# Fitting a minibinder to the copper chaperone CopZ

The surface that the binder covers on CopZ, a copper chaperone from Clostridia, is built from helices and neighboring loops. It mixes cysteines and histidines with acidic and nonpolar side chains.

Target sequence: MEKKLLIEGMSCNHCVNHVRTALTEDIKGVEVREVSLDGKYAIVNMDDSVKEEELKALIEDLGFQLIAIQ

Starting minibinder, 93 residues: SRREARRIAREILEFLEKAYEFLKKNPGKYEEVAEGVARRIDVLREIARRYMDDAALRHLESILSKEAETPEERLVQLRRYIHAARFVIQLLD

Predicted starting complex, target first:
Amino acid sequence: MEKKLLIEGMSCNHCVNHVRTALTEDIKGVEVREVSLDGKYAIVNMDDSVKEEELKALIEDLGFQLIAIQ
Amino acid sequence: SRREARRIAREILEFLEKAYEFLKKNPGKYEEVAEGVARRIDVLREIARRYMDDAALRHLESILSKEAETPEERLVQLRRYIHAARFVIQLLD
């Protein structure tokens, strides 16, 4: 299931790579398709088993804010 | 050197991971790891100031500046510190 994560706080390309790596490695069932600095989003495919609260916690642990999941 | 800084950052990451696991099992015992954590975060900041650009450094400081008082907040803080160390390691590659 494809979801768009709206993320505030990504200010540099290193932040983008940090988000991509963390989403790929720390949450089982999430595949990253795109992370956009200028667009302030990440596009992911996620299994039905993945909890949105887990995504929020991870994004906030990286120092960003998960504003919405679309 | 950049390679030495990366090795030190990996050692910091390993310490933080062990401290996190210790605190998960012993949530009231943060004081037993507090000094070790603080010293290593100071070193991580020093590495960051030396090798990272201003934008990356500002992001790192936003992670590191969050306050923690309760055992639950301290576990969250250690998770943030682990990710901060990973961020620094990736930049040093």
């Amino acid at each position: 299931m494809e979801k768009k994560l709206l993320i505030e706080g990504m200010s540099c390309n290193h932040c983008v790579n940090h988000v991509r790596t963390a989403l790929t490695e720390d949450i089982k069932g999430v595949e990253v398709r795109e992370v956009s600095l200028d667009g302030k989003y990440a596009i992911v495919n996620m299994d039905d088993s993945v909890k949105e609260e887990e995504l929020k916690a991870l994004i906030e642990d990286l120092g960003f804010q998960l504003i919405a999941i679309q | 050197s950049r390679r030495e800084a990366r090795r030190i950052a990996r050692e910091i990451l390993e310490f933080l991971e062990k401290a996190y696991e210790f605190l998960k099992k012993n949530p009231g015992k943060y004081e037993e790891v507090a000094e070790g954590v603080a010293r290593r975060i100071d070193v991580l900041r020093e590495i960051a100031r030396r090798y990272m650009d201003d934008a990356a450094l500002r992001h790192l400081e936003s992670i590191l500046s969050k306050e923690a008082e309760t055992p639950e907040e301290r576990l969250v803080q250690l998770r943030r510190y682990i990710h901060a160390a990973r961020f620094v390691i990736q930049l040093l590659d």

All structures and binding effects here come from computation and have not been measured in a laboratory. Each mutant is compared with the parent sequence, meaning the best design up to that point. The first parent is the starting design, which has no reliably modelled position on the target.

## The binder's third and fourth helices

How does the H59G substitution alter the interaction between binder and target?

Result: The predicted interaction is diminished. Neither version docks reliably, so no lost contact can be named. Glycine does tend to destabilize helices, which may matter here in helix 3.

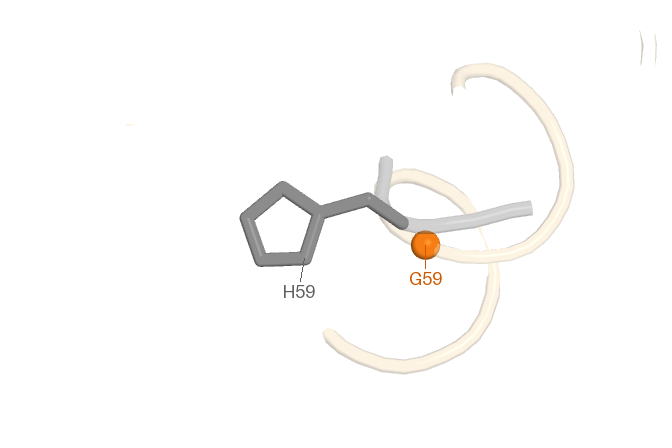
H59G, with the old binder laid onto the new pose and no target residue near enough to draw; close-ups show old side chains in gray, new ones in orange and target residues in blue. The close-ups each come from a single predicted structure, whose polar contacts are dashed; the description keeps to bonds found in a majority of the models.

Is F87Y deleterious to binding?

Result: Yes, it is predicted to be deleterious. Tyrosine adds a hydroxyl to this ring in helix 4, but with the docking still uncertain, contacts cannot explain the drop.

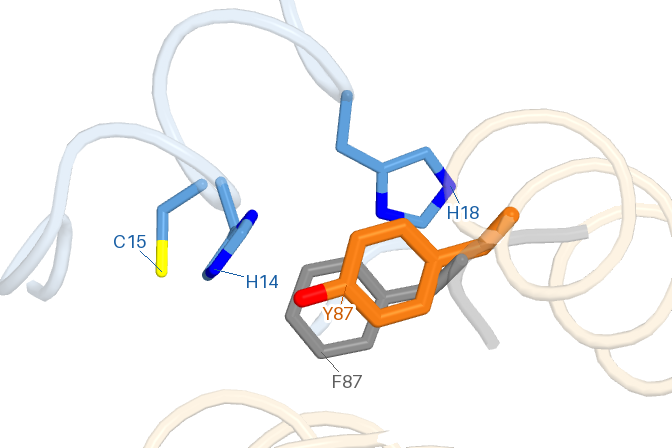
F87Y with the target's His14, Cys15 and His18.

Would the A55I+R79T+Q90S mutant lose grip on the target?

Result: Yes, its grip is expected to loosen. One side chain grows in helix 3 and two shorten in helix 4. No dependable binding mode emerges, and the three effects cannot be separated.

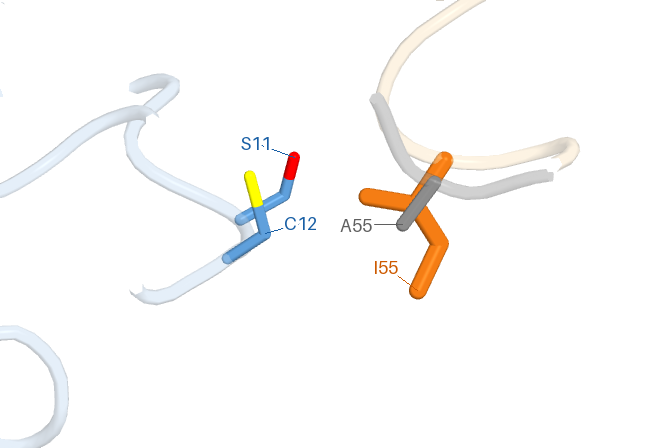
A55I with the target's Ser11 and Cys12.

Would D53E+R80Y+F87L hurt how this binder sticks?

Result: Yes, it is predicted to hurt. A loop acid lengthens, while helix 4 loses a positive charge and has an aromatic ring moved to another position. The placement remains too uncertain to show which change matters.

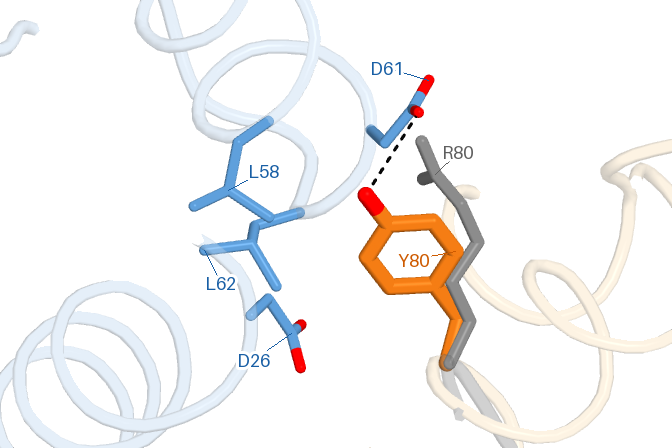
R80Y, with the old binder laid onto the new pose, near the target's Asp26, Leu58, Asp61 and Leu62.

What does I63T do to the interaction?

Result: It leaves the predicted interaction about the same. A smaller, more polar side chain in helix 3 does not settle the binder onto the target.

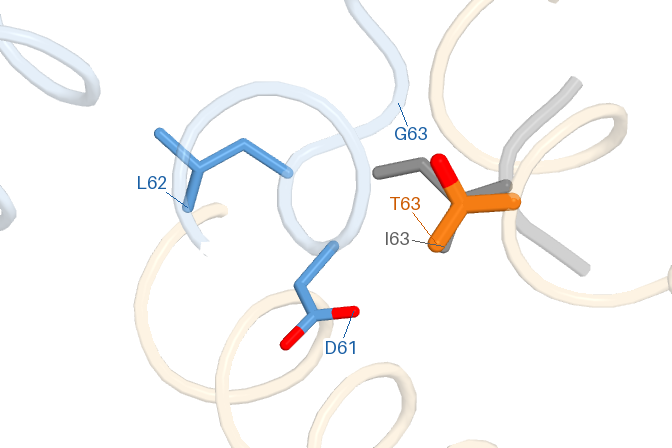
I63T with the target's Asp61, Leu62 and Gly63.

Is A55V detrimental to binding?

Result: No, it is computed to be roughly neutral. The extra bulk in helix 3 leaves the docking unresolved, and the starting design remains the parent.

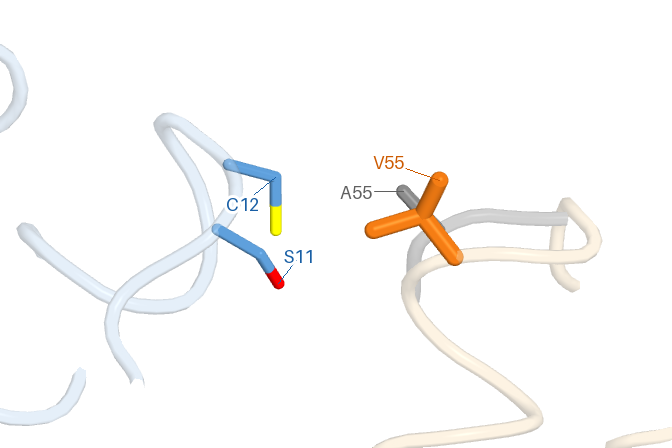
A55V with the target's Ser11 and Cys12.

If the Q90L mutant were made, would it lose its grip?

Result: No, its predicted grip tightens greatly. The binder now takes a well-defined position, with Leu90, near the end of helix 4, resting against the target's Asn17. Leucine can probably cover this spot without the cost of burying glutamine's polar amide. Q90L is carried forward.

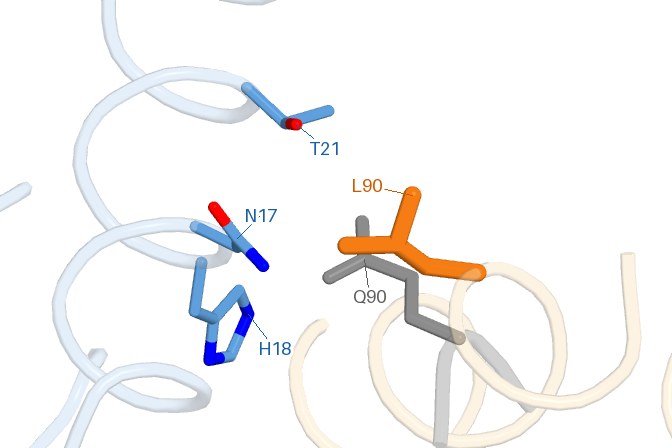
Q90L with the target's Asn17, His18 and Thr21.

## The end of helix 4 and the approach to helix 3

Would E32V+L90Q+L91V hurt how the binder sticks?

Result: Yes, it is predicted to hurt badly. Binder position 32 makes no lasting contact in either form, and Val91 meets the target's His14 as Leu91 did. The restored Gln90 touches the target's Asn17 and His18 and hydrogen-bonds to its backbone, while binder Asp53 and Ala55 lose their contacts. Given the previous mutant, losing leucine at 90 is the likeliest cause, though it is not isolated here.

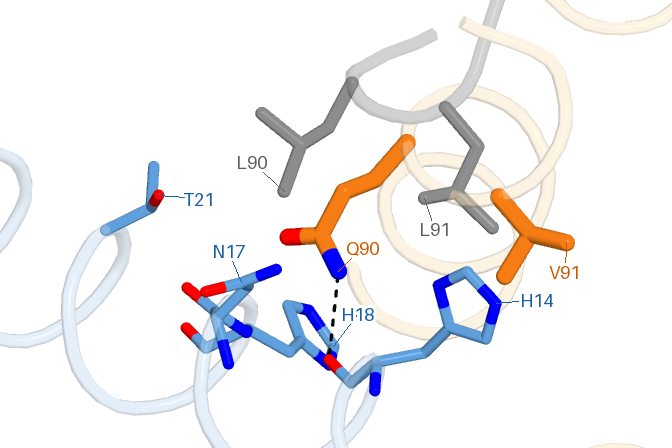
L90Q+L91V with the target's His14, Asn17, His18 and Thr21.

How does A56D alter the interaction?

Result: The modelled interaction is diminished. Ala56 in helix 3 simply lies against the target's His14, whereas aspartate adds hydrogen bonds to that residue and to the backbone of Asn13 and His14. Meanwhile, binder Asp53 loses its own bond to His14. The new bonds may partly just replace an old one, and the contacts do not fully explain the decline.

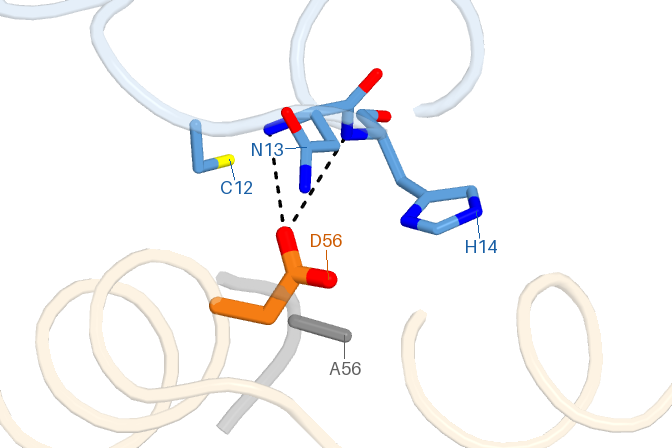
A56D with the target's Cys12, Asn13 and His14.

Is D53I+A55Y+V76R deleterious to binding?

Result: Yes, it is predicted to be severely deleterious, and the binder no longer docks reliably. In the parent, Asp53 hydrogen-bonds to the target's His14, Ala55 sits against its Cys12, and Val76 grazes its Asp61. Isoleucine cannot make that bond, and tyrosine or arginine may crowd the interface, but no single cause can be assigned.

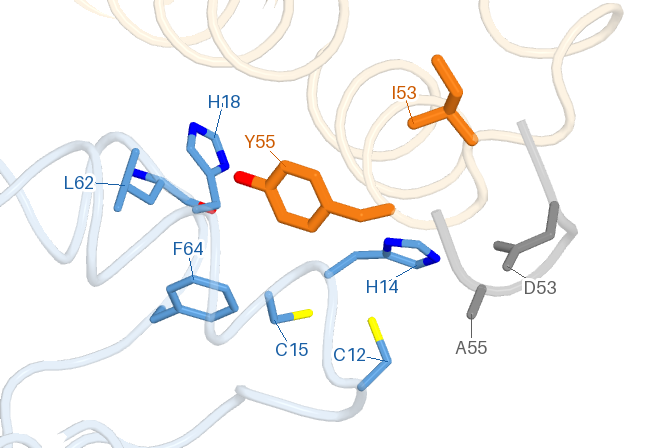
A55Y and D53I, with the mutant laid onto the earlier design's pose, near the target's Cys12, His14, Cys15 and His18.

Would the A56D+S62R+L91V mutant lose grip on the target?

Result: No, its grip is expected to tighten. Asp56 again takes over from Asp53 in bonding to the target's His14, and Val91 keeps contact with that histidine. Binder Ser62 had no regular partner, but the longer Arg62 hydrogen-bonds to the backbone of the target's Gly9 and Gly63. Binder His59, Ile63 and His83 also gain contacts.

Since A56D alone was unfavorable, arginine's reach is a plausible source of the gain, although no mutant tests it separately. All three substitutions join the parent sequence.

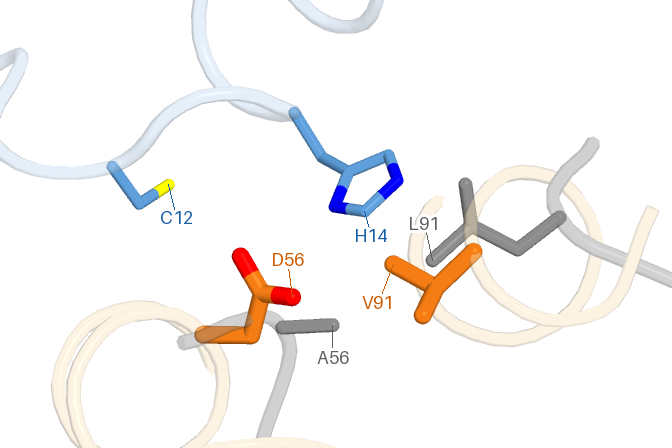
A56D and L91V with the target's Cys12 and His14.

## Along and behind the contact face

Would A85P hurt how the binder sticks?

Result: No, it is predicted to help. Neither residue at this helix 4 position stays in contact with the target. Binder Leu90 gains contact with the target's His18, while binder His83 loses a hydrogen bond to His18 and Phe87 leaves the target's Cys12. Proline usually disrupts helices, so it may be reshaping this one in a useful way. A85P is kept.

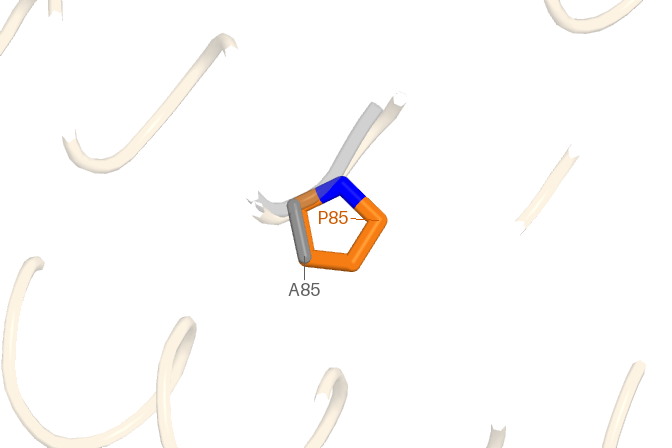
A85P, with no target residue near enough to draw.

How does A55W+R79K+L90Q change the interaction?

Result: The predicted interaction is greatly diminished. Trp55 presses on the target's Ser11 and Cys12, which alanine only brushed. However, Lys79 fails to keep arginine's salt bridge to the target's Asp61. Gln90 touches and bonds to the target's His18, where leucine spanned His14, Asn17 and His18. Either loss could outweigh the added bulk at 55.

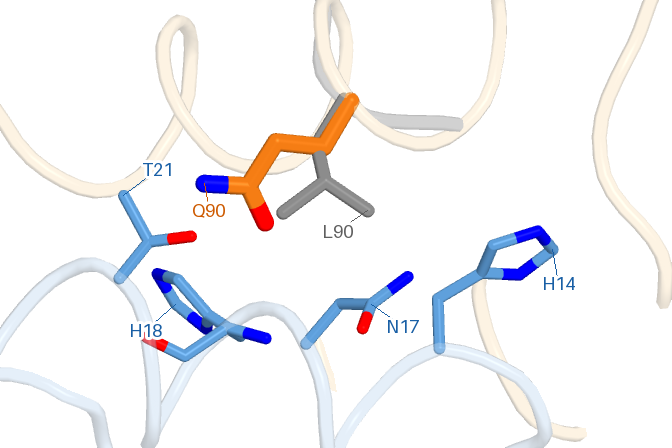
L90Q with the target's His14, Asn17, His18 and Thr21.

Is R74K deleterious to binding?

Result: Yes, strongly so in the prediction. The charge is conserved and neither side chain holds onto the target, yet the binder shifts. Its His59 loses a hydrogen bond to the target's His18, and its Arg62 loses one to the backbone of the target's Gly63. Arg74 may support the binder's own shape from helix 4, though the interface contacts do not show how.

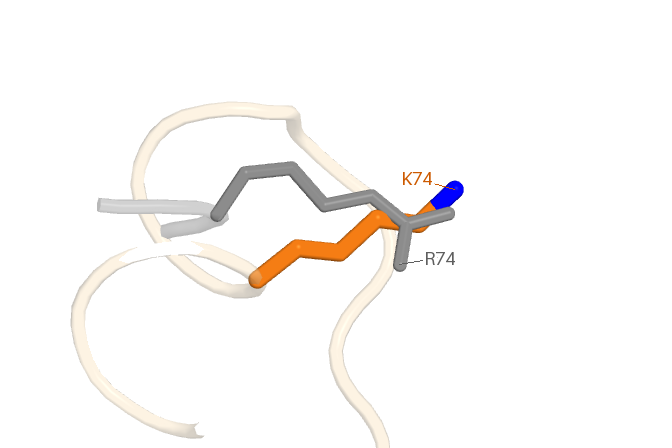
R74K, with the old binder laid onto the new pose and no target residue near enough to draw.

Would the L90V mutant lose its grip?

Result: Yes, its modelled grip loosens sharply. Leucine reaches the target's His14, Asn17 and His18, but valine reaches only Asn17, and small gains elsewhere do not compensate. Being nonpolar is apparently not enough at position 90: the side chain also needs length.

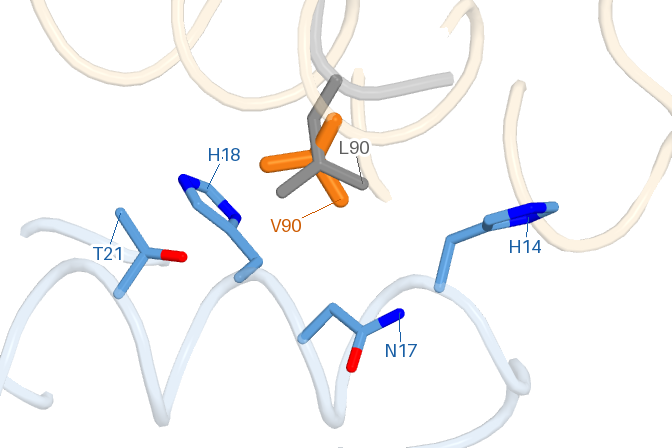
L90V with the target's His14, Asn17, His18 and Thr21.

Would D56A+H59N+L90I hurt how the binder sticks?

Result: Yes, it is expected to hurt a great deal. Ala56 gives up the hydrogen bond to the target's His14. Asn59 still meets the target's Cys15 but loses histidine's contact with Phe64 and its bond to His18. Ile90 only skims the target's Asn17, suggesting that branching near the backbone fits poorly, as with valine. All three positions lose contacts, so none can be singled out.

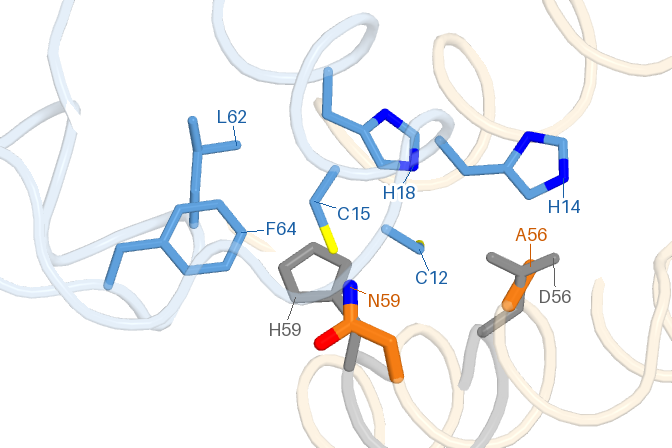
H59N and D56A with the target's His14, Cys15, His18 and Phe64.

How does R6L+K66Y+Q77L alter the interaction?

Result: The predicted interaction is enhanced. These positions, in helix 1, a loop and helix 4, make no persistent target contact before or after. The more hydrophobic residues might steady the binder's fold, but the contacts offer no explanation. All three are carried forward.

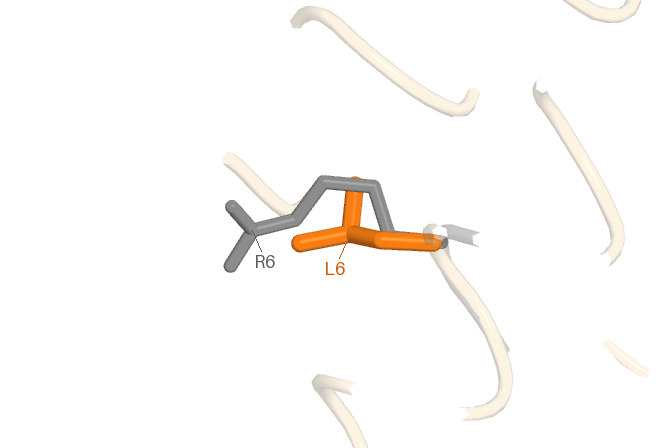
R6L, with no target residue near enough to draw.

Is A55L+F87M+L90F harmful to binding?

Result: Yes, it is computed to be very harmful. Leu55 only grazes the target loop where alanine sat against Cys12. Met87 keeps contact with the target's His18 but loses His14, while Phe90 touches the same three residues as leucine. Binder His59 also loses its hold on the target's Cys15 and His18. The new shapes may stop the helices from seating together, despite extra hydrogen bonds from binder Asp53 and Asp56.

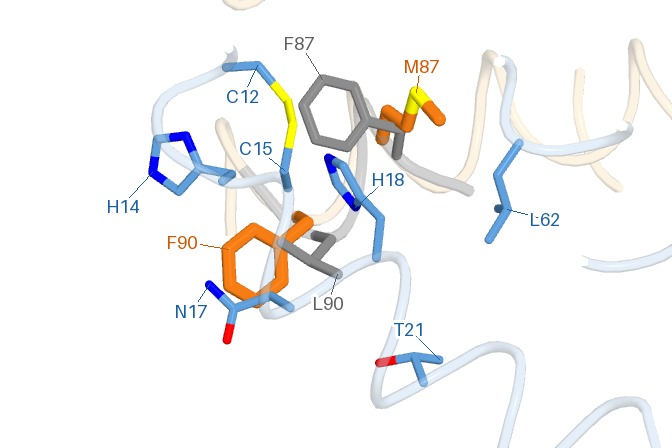
L90F and F87M with the target's His14, Asn17, His18 and Thr21.

If the R79K mutant were made, would it lose grip on the target?

Result: Yes, its predicted grip loosens. Arg79 forms a salt bridge with the target's Asp61, which lysine hardly reaches. Binder His59 also stops resting against the target's His18. Arginine's longer, forked side chain probably offers a geometry that positive charge alone cannot supply.

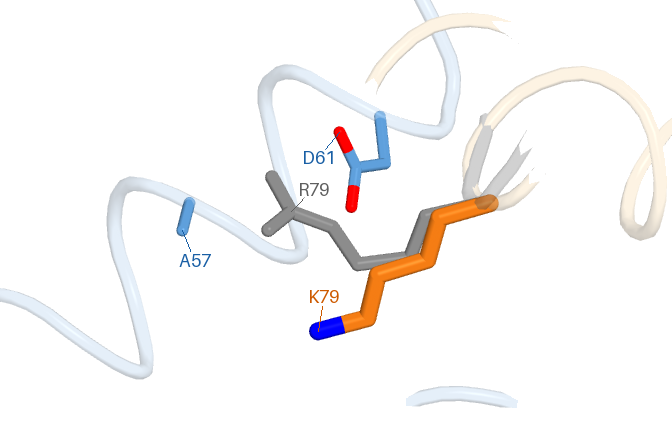
R79K with the target's Ala57 and Asp61.

## The whole interface

The best design combines R6L+A56D+S62R+K66Y+Q77L+A85P+Q90L+L91V. It is predicted to bind far better than the starting design, with a confidently modelled interface.

Final sequence: SRREALRIAREILEFLEKAYEFLKKNPGKYEEVAEGVARRIDVLREIARRYMDDADLRHLERILSYEAETPEERLVLLRRYIHAPRFVILVLD

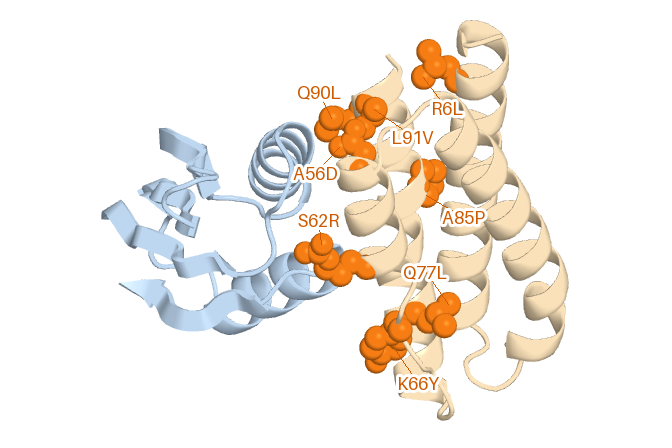
The final complex, with the target in pale blue, the binder in pale orange and side chains that differ from the start as orange spheres.

The predictions favor a binder that covers the target's His14, Asn17 and His18 with well-fitted nonpolar side chains. Leucine at binder position 90 has the clearest support, with Phe87 and Val91 beside it. From helix 3, Ala55 sits against the target's Cys12, and His59 fits against Cys15, His18 and Phe64 while hydrogen-bonding to His18. Asp56 bonds to the target's His14, although it appears in an improved design only alongside other substitutions.

On the acidic side, the models favor arginines. Binder Arg79 pairs with the target's Asp61, Arg86 pairs with its Asp26, and Arg80 bonds to the backbone of its Glu60. Binder Ile63 and His83 cover the target's Leu62, and binder Arg62 lies against the target's Gly63.

The predictions argue against glutamine or valine at binder position 90 and against lysine at 74 or 79. Large residues at 55 and replacements for Phe87 also appear only in poorer mutants, mostly in combinations that leave their own effect uncertain. Positions away from the target deserve care too, since Arg74 and Pro85 both influence predicted binding without a lasting contact of their own.